A lone tryptophan sat in a loop of our target, an archaeal ArsR family transcriptional regulator, just ahead of a helix bearing an arginine, two glutamates and a glutamine. Across that loop and helix lay an antibody Fv.

The target was: MGQFEVFSFLHKADGWFTSREIAEQLGASLGSVTMSLKKLRESNLIDCRSGPKQNSYVYRGLCGSAAKKKP

The antibody began as: VH: EVQLVESGAEVKKPGSSVKVSCKASGYTFEVYAIHWVRQAPGQGLEWMGGITIYNGNIYYAQKFQGRVTITADESTSTAYMELSSLRSEDTAVYYCARLGGGGLLTLYVWGQGTTVTVSS VL: QSALTQPASVSGSLGQSVTISCTGTSSDMGDDGYLSWYQQHPGKAPNLMIYEDIRLSGVSNRFSGSKSGNTASLTISGLQAEDEADYYCSSYTSSRTFVFGGGTKLTVL

Here is the predicted structure of the unmutated complex.
Amino acid sequence: MGQFEVFSFLHKADGWFTSREIAEQLGASLGSVTMSLKKLRESNLIDCRSGPKQNSYVYRGLCGSAAKKKP
Amino acid sequence: EVQLVESGAEVKKPGSSVKVSCKASGYTFEVYAIHWVRQAPGQGLEWMGGITIYNGNIYYAQKFQGRVTITADESTSTAYMELSSLRSEDTAVYYCARLGGGGLLTLYVWGQGTTVTVSS
Amino acid sequence: QSALTQPASVSGSLGQSVTISCTGTSSDMGDDGYLSWYQQHPGKAPNLMIYEDIRLSGVSNRFSGSKSGNTASLTISGLQAEDEADYYCSSYTSSRTFVFGGGTKLTVL
């Protein structure tokens, strides 16, 4: 799964997603999605914050200032 | 508000087909899978199949393979389930439900259900 | 037969606690993060209560879920009349399919 597919998904989807959610909704492997998310985060192309479970993260596209607010 | 609104109740004869629609609103339709679950009167929940709309992959429960067709139309934000060769035991409430949201990988948002009655 | 096994019925008195079990094969139950509990009142769609050990917003803290090996449990403490309903477990499998338990009717005495 390339970075472009993950980037496009996150910028179409309104909301925060776990890596597992992204993998299931794209029909891709978790490992591929995790690698893509790492690269996109390091390039400041997506947002990341702590997820609902310990040691989990959720990801979002950078579009829309309202979507950047924490709960 | 995220909503799934299903088509109205149907009365069908044995041997015919039924197509139930599920119109989504309040979210980006193509980024969430839609699944179908039915419940016969007094019976449990039974998964029928689902569609991963983003990539177009469709998964059917083995019991329904060959009789069920699941589709989605992105332009109208509507998913469909068609069940053919209807029998009286197909009398049930048919639900659509959305996979995922808010960090949860489960059926979180449900339609109101469509009652399908198969009788001669 | 249902892929996940639940007791057909359980009962408890007001204020008591009950536990509903849900057991399946390792392939149906093995993936962490996908087990859910639904409450269904007559004539209504199922309502998601618990995803793994996480209660959904608005769900009373009297409801709790746990899983050990191939068995999940829903515990309802301080039983109230409105808890009388059908309860279903479900699992989203690694094959991108869902399996459901047969359901448990809870009667509040």
């Amino acid at each position: 799964m390339g970075q472009f597919e993950v980037f496009s998904f996150l910028h179409k989807a309104d909301g925060w997603f776990t890596s597992r959610e992204i993998a299931e909704q794209l029909g891709a492997s978790l490992g591929s999605v995790t690698m893509s998310l790492k690269k996109l985060r390091e390039s400041n192309l997506i947002d990341c914050r702590s997820g609902p479970k310990q040691n989990s993260y959720v990801y979002r596209g950078l579009c829309g200032s309202a979507a950047k607010k924490k709960p | 508000e995220v909503q799934l609104v299903e088509s109205g109740a149907e009365v069908k004869k044995p041997g015919s087909s039924v197509k139930v629609s599920c119109k989504a609103s309040g979210y980006t339709f193509e980024v969430y899978a839609i699944h179908w679950v039915r419940q016969a009167p007094g019976q449990g929940l039974e998964w029928m199949g689902g569609i991963t709309i983003y990539n177009g992959n469709i998964y059917y429960a083995q019991k329904f393979q060959g009789r069920v067709t699941i589709t989605a139309d992105e332009s109208t934000s509507t998913a469909y389930m068609e069940l053919s060769s209807l029998r009286s035991e197909d009398t049930a409430v048919y639900y659509c439900a959305r996979l995922g949201g808010g960090g949860l990988l489960t059926l979180y948002v449900w339609g109101q259900g469509t009652t399908v009655t198969v009788s001669s | 037969q249902s892929a996940l096994t639940q007791p057909a019925s359980v009962s408890g008195s007001l204020g008591q606690s009950v536990t509903i079990s849900c057991t399946g094969t390792s392939s149906d139950m093995g993936d962490d993060g996908y087990l859910s509990w639904y409450q269904q009142h007559p004539g209504k769609a199922p309502n998601l209560m618990i995803y793994e050990d996480i209660r959904l917003s608005g769900v009373s803290n009297r409801f709790s879920g746990s899983k050990s090996g191939n068995t999940a449990s829903l515990t309802i403490s301080g039983l109230q009349a409105e808890d009388e309903a059908d309860y279903y477990c479900s699992s989203y499998t690694s094959s991108r399919t869902f399996v459901f338990g047969g359901g448990t009717k809870l009667t509040v005495l």

All structures and binding effects were computed with a model rather than measured. I'll number each chain sequentially, without an antibody numbering scheme, and call the best design at each point the parent sequence.

The first trial combined G to R at heavy position 103 with Y to V at light position 92. The glycine had grazed target W16, T18 and E21, while the tyrosine lay against target E24 and hydrogen-bonded to it. The predicted outcome for target engagement was a large loss. No reliable binding arrangement emerged, so neither replacement could be singled out.

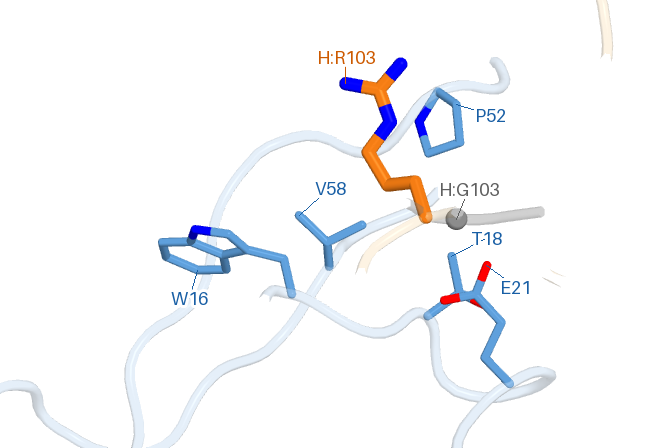
Here is G to R at heavy position 103, old side chain gray and new orange, with target W16, T18, E21, P52 and V58 in blue. Here and below, any dashes link polar atoms that lie close in one sampled model; the text counts only contacts that most of the models share.

The next trial took the same two residues, making G to E at heavy position 103 and Y to E at light position 92. Where these replacements were made, computed affinity fell steeply. Again the placement was uncertain. Since both charges failed at heavy position 103, added bulk or the missing light-chain tyrosine may have mattered more than charge.

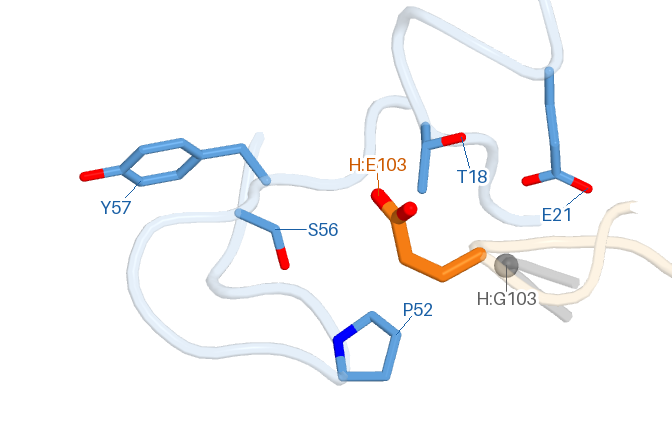
G to E at heavy position 103 is overlaid on the earlier pose, near target T18, E21 and P52.

Then came L to K at heavy position 105, where leucine had rested against target R20 and E21. This variant, I should note, was predicted to bind less tightly than the parent sequence, still our starting antibody. Its contacts were unresolved, though lysine's charge may have been unwelcome beside the target's arginine.

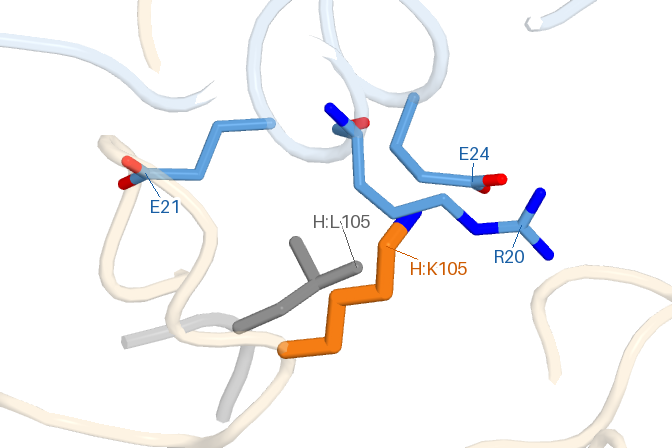
L to K at heavy position 105 is overlaid on the earlier pose, beside target R20, E21 and E24.

The fourth trial paired A to S at heavy position 33 with N to H at heavy position 55. The alanine had brushed target Q25, and the asparagine target L26 and G27. With both replacements, modelled binding came out stronger, and this became the parent sequence. The serine hydrogen-bonded to target Q25. The histidine residue bonded to the backbone of target Q25 and L26 and leaned on L26 and G27. Elsewhere, heavy G102 gained a backbone bond to target W16, while light Y34 lost its bond to target R20. The added hydrogen bonds plausibly helped, but neither replacement was tested alone.

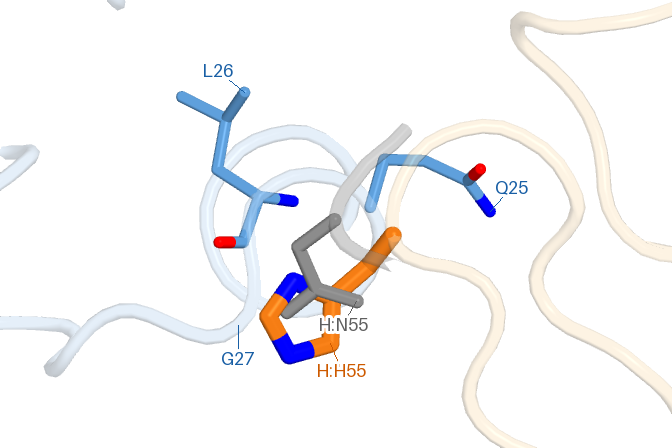
N to H at heavy position 55 appears with target Q25, L26 and G27.

Next was Y to S at heavy position 27, a CDR-H1 residue with no lasting target contact. If I had to sum up the prediction briefly, it'd be much worse. The model found no dependable pose, and direct contacts offered no explanation. Perhaps the ring had supported the loop's shape.

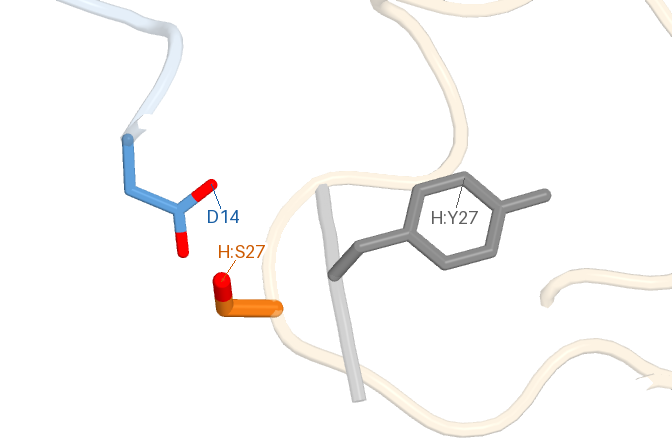
Y to S at heavy position 27 is overlaid on the earlier pose, near target D14.

The sixth trial made S to R at heavy position 33, replacing the serine bonded to target Q25. It seemed that this left predicted affinity far lower. The arginine reached the backbone of target E24 and still engaged Q25, but the antibody shifted, and heavy Y54 lost contact with target F9 and Q25. Probably the long side chain fitted only by displacing its neighbours.

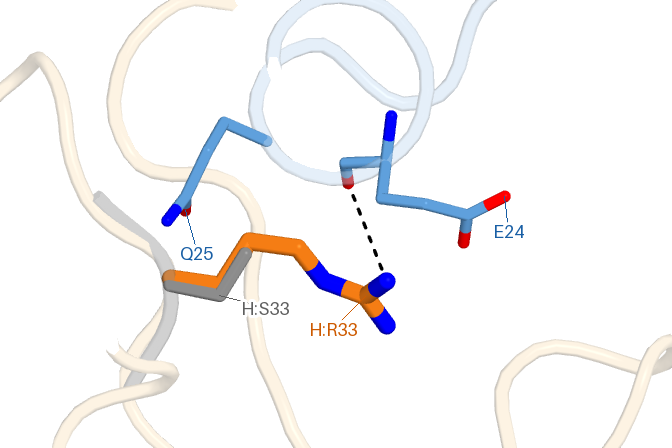
S to R at heavy position 33 appears with target E24 and Q25, the old binder overlaid on the new pose.

Within CDR-H3, G to Y at heavy position 100 then came with L to N at heavy position 105. The glycine had skimmed target E21, and the leucine had covered target R20 and E21. The computed outcome for engagement was a severe loss. Without a trustworthy pose, I can only suggest crowding by the ring or the loss of nonpolar packing.

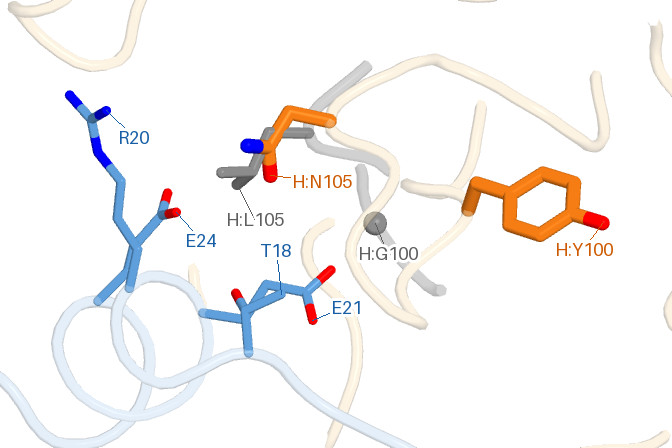
L to N at heavy position 105 and G to Y at heavy position 100 appear with target T18, R20, E21 and E24.

The eighth trial made S to T at heavy position 33 and R to F at light position 96. The serine had bonded to target Q25, and the arginine had formed a salt bridge with target E24. Where these were made, expected affinity dropped. Threonine kept the hydrogen bond, while phenylalanine merely lay against target E24, and light Y92 lost its packing there. Leaving that carboxylate without its positive partner was a likely cost.

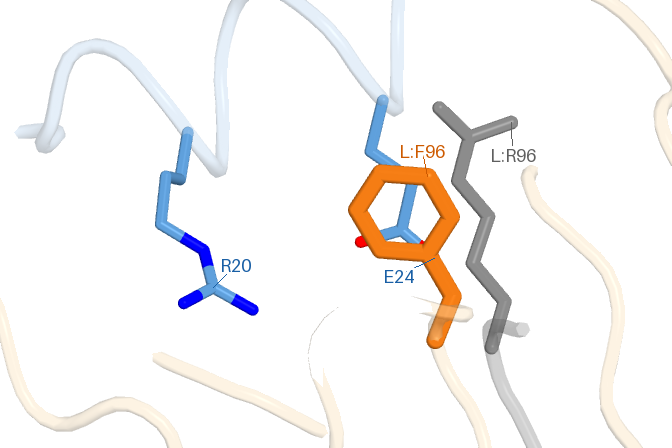
R to F at light position 96 is shown beside target R20 and E24.

Then V to L at heavy position 31 accompanied Y to W at light position 34. The valine had nestled against target F9, A13 and F17, and the tyrosine against target R20. With this pair, predicted binding came out far weaker than for the parent sequence. No convincing complex emerged; either larger side chain may have outgrown its space.

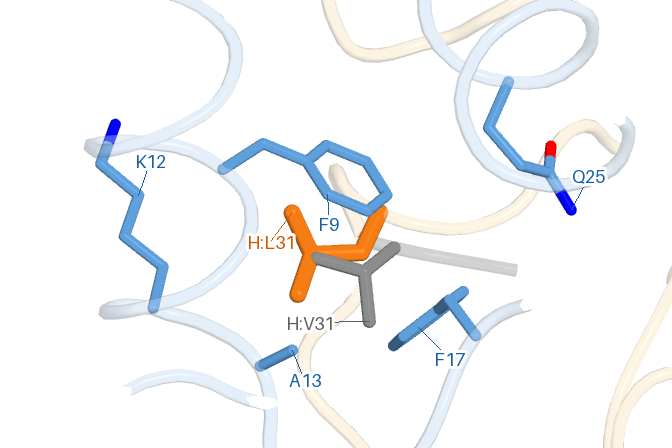
V to L at heavy position 31 is shown among target F9, K12, A13, F17 and Q25.

The tenth trial joined Y to L at heavy position 32 with G to L at heavy position 102. The tyrosine had touched target F17, and the glycine had bonded backbone to backbone with target W16. My short verdict on the prediction would be far worse. The new contacts were uncertain, but losing either aromatic packing or glycine's backbone freedom could have been responsible.

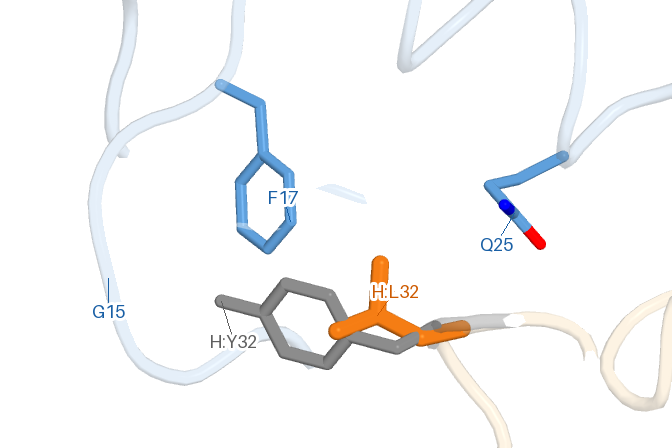
Y to L at heavy position 32 appears with target G15, F17 and Q25.

Still on the parent sequence from the fourth trial came L to R at heavy position 99 and R to S at light position 96. The leucine had scarcely reached target E24, the light-chain arginine's salt-bridge partner. It seemed that the pair left computed affinity higher, and both replacements entered the parent sequence. Heavy R99 now made the salt bridge, while light S96 only grazed that glutamate. Some contacts went, including a backbone bond from heavy G101 to target E21. Perhaps the charge was better delivered from CDR-H3, although the two effects were not separated.

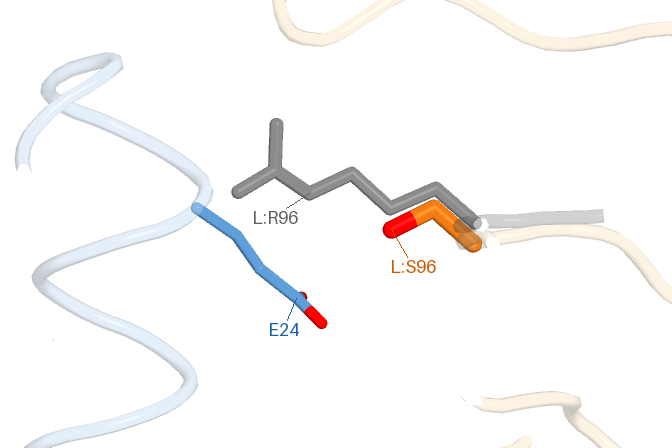
R to S at light position 96 is shown with target E24.

The twelfth trial made T to D at heavy position 28 and S to E at light position 94. The threonine had lightly touched target K12 and D14, and the serine target R20. Apparently this left modelled affinity much lower. The antibody could not be placed with confidence. Despite the nearby positive residues, aspartate may have been repelled by target D14.

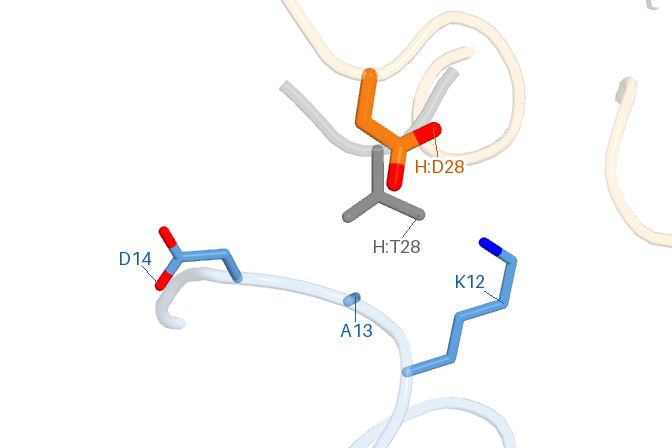
T to D at heavy position 28 appears beside target K12, A13 and D14.

Next were G to T at heavy position 101, which had brushed target W16 and E21, and L to S at heavy position 105, which had lain on target R20 and E21. The predicted outcome for engagement was essentially no change, so the parent sequence stayed. Threonine hydrogen-bonded to the backbone of target W16, and serine to target E21. Heavy R99 switched its salt bridge from target E24 to E21, while heavy G103 lost its bond to the latter. The gains and losses may simply have cancelled.

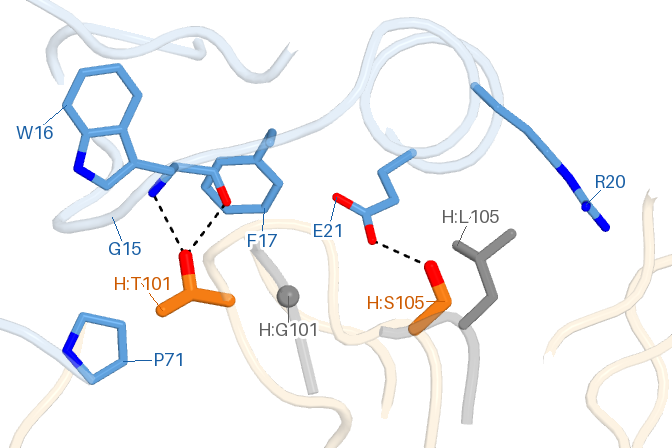
L to S at heavy position 105 and G to T at heavy position 101 appear with target W16, F17, R20 and E21.

The fourteenth trial made H to N at heavy position 55, restoring the original residue. Histidine had engaged the backbone of target Q25 and L26 and rested on L26 and G27. Where this replacement was made, predicted affinity climbed, giving a new parent sequence. Asparagine bonded to the backbone of target E24 and Q25, heavy T52 regained contact with target Q25, and light Y34 recovered its bond to target R20. The compact amide probably suited this helix end better. That hinted that heavy S33 had driven the earlier gain, though the background had since changed.

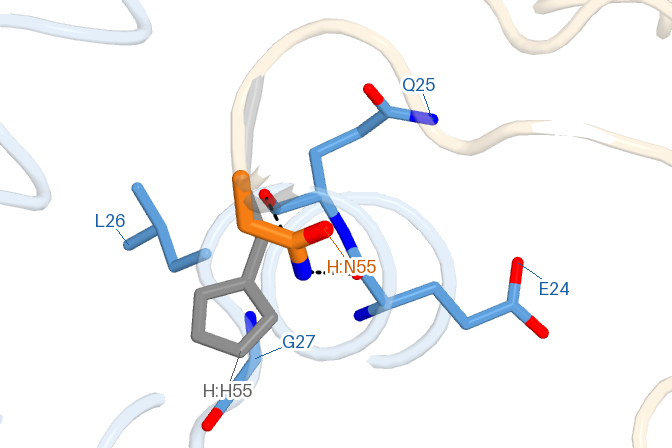
H to N at heavy position 55 is shown with target E24, Q25, L26 and G27.

Then V to F at heavy position 31 came with N to T at heavy position 55. The valine had contacted target F9 and A13, and the asparagine had made the backbone bonds I just described. With these, computed binding came out far weaker than for the parent sequence. Phenylalanine kept valine's partners and added target K12, but heavy E30 lost its salt bridge to that lysine. Threonine touched target L26 and bonded to the backbone of Q25, but no longer E24. Either the intruding ring or the missing amide could have hurt.

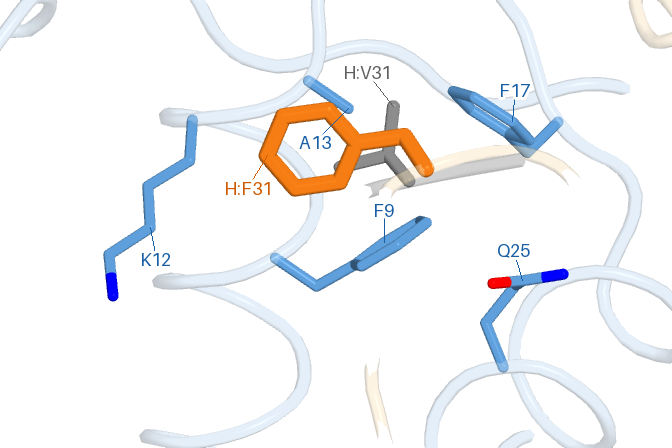
V to F at heavy position 31 appears among target F9, K12, A13, F17 and Q25.

The best design was therefore that of the fourteenth trial, predicted to bind far better than the start. It carried A to S at heavy position 33, L to R at heavy position 99 and R to S at light position 96.

Its sequence was: VH: EVQLVESGAEVKKPGSSVKVSCKASGYTFEVYSIHWVRQAPGQGLEWMGGITIYNGNIYYAQKFQGRVTITADESTSTAYMELSSLRSEDTAVYYCARRGGGGLLTLYVWGQGTTVTVSS VL: QSALTQPASVSGSLGQSVTISCTGTSSDMGDDGYLSWYQQHPGKAPNLMIYEDIRLSGVSNRFSGSKSGNTASLTISGLQAEDEADYYCSSYTSSSTFVFGGGTKLTVL

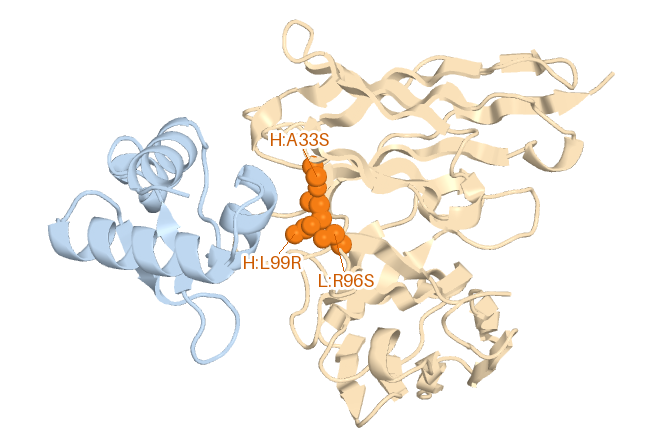
The whole final complex shows the target in pale blue, the binder in pale orange, and side chains differing from the start as orange spheres.

So what did this target want? The predictions favored a positive partner for its helical glutamates, best supplied by heavy R99 alongside a small light S96, with light Y92 hydrogen-bonding to target E24. Near target Q25, they favored a small polar residue at heavy position 33 and asparagine at heavy position 55. Heavy V31, Y32 and Y54 covered the nonpolar patch of target F9, A13, F17 and L26, while heavy G102 and G103 offered backbone bonds to target W16 and E21. Heavy L105 and light Y34 met target R20, and heavy E30 and light E52 paired with target K12 and K53.

The predictions argued against arginine at heavy position 33, lysine at heavy position 105 and serine in place of heavy Y27. With less certainty, because those replacements came in pairs, they also discouraged enlarging heavy V31, adding acids at the rim, and putting bulky side chains on the CDR-H3 glycines.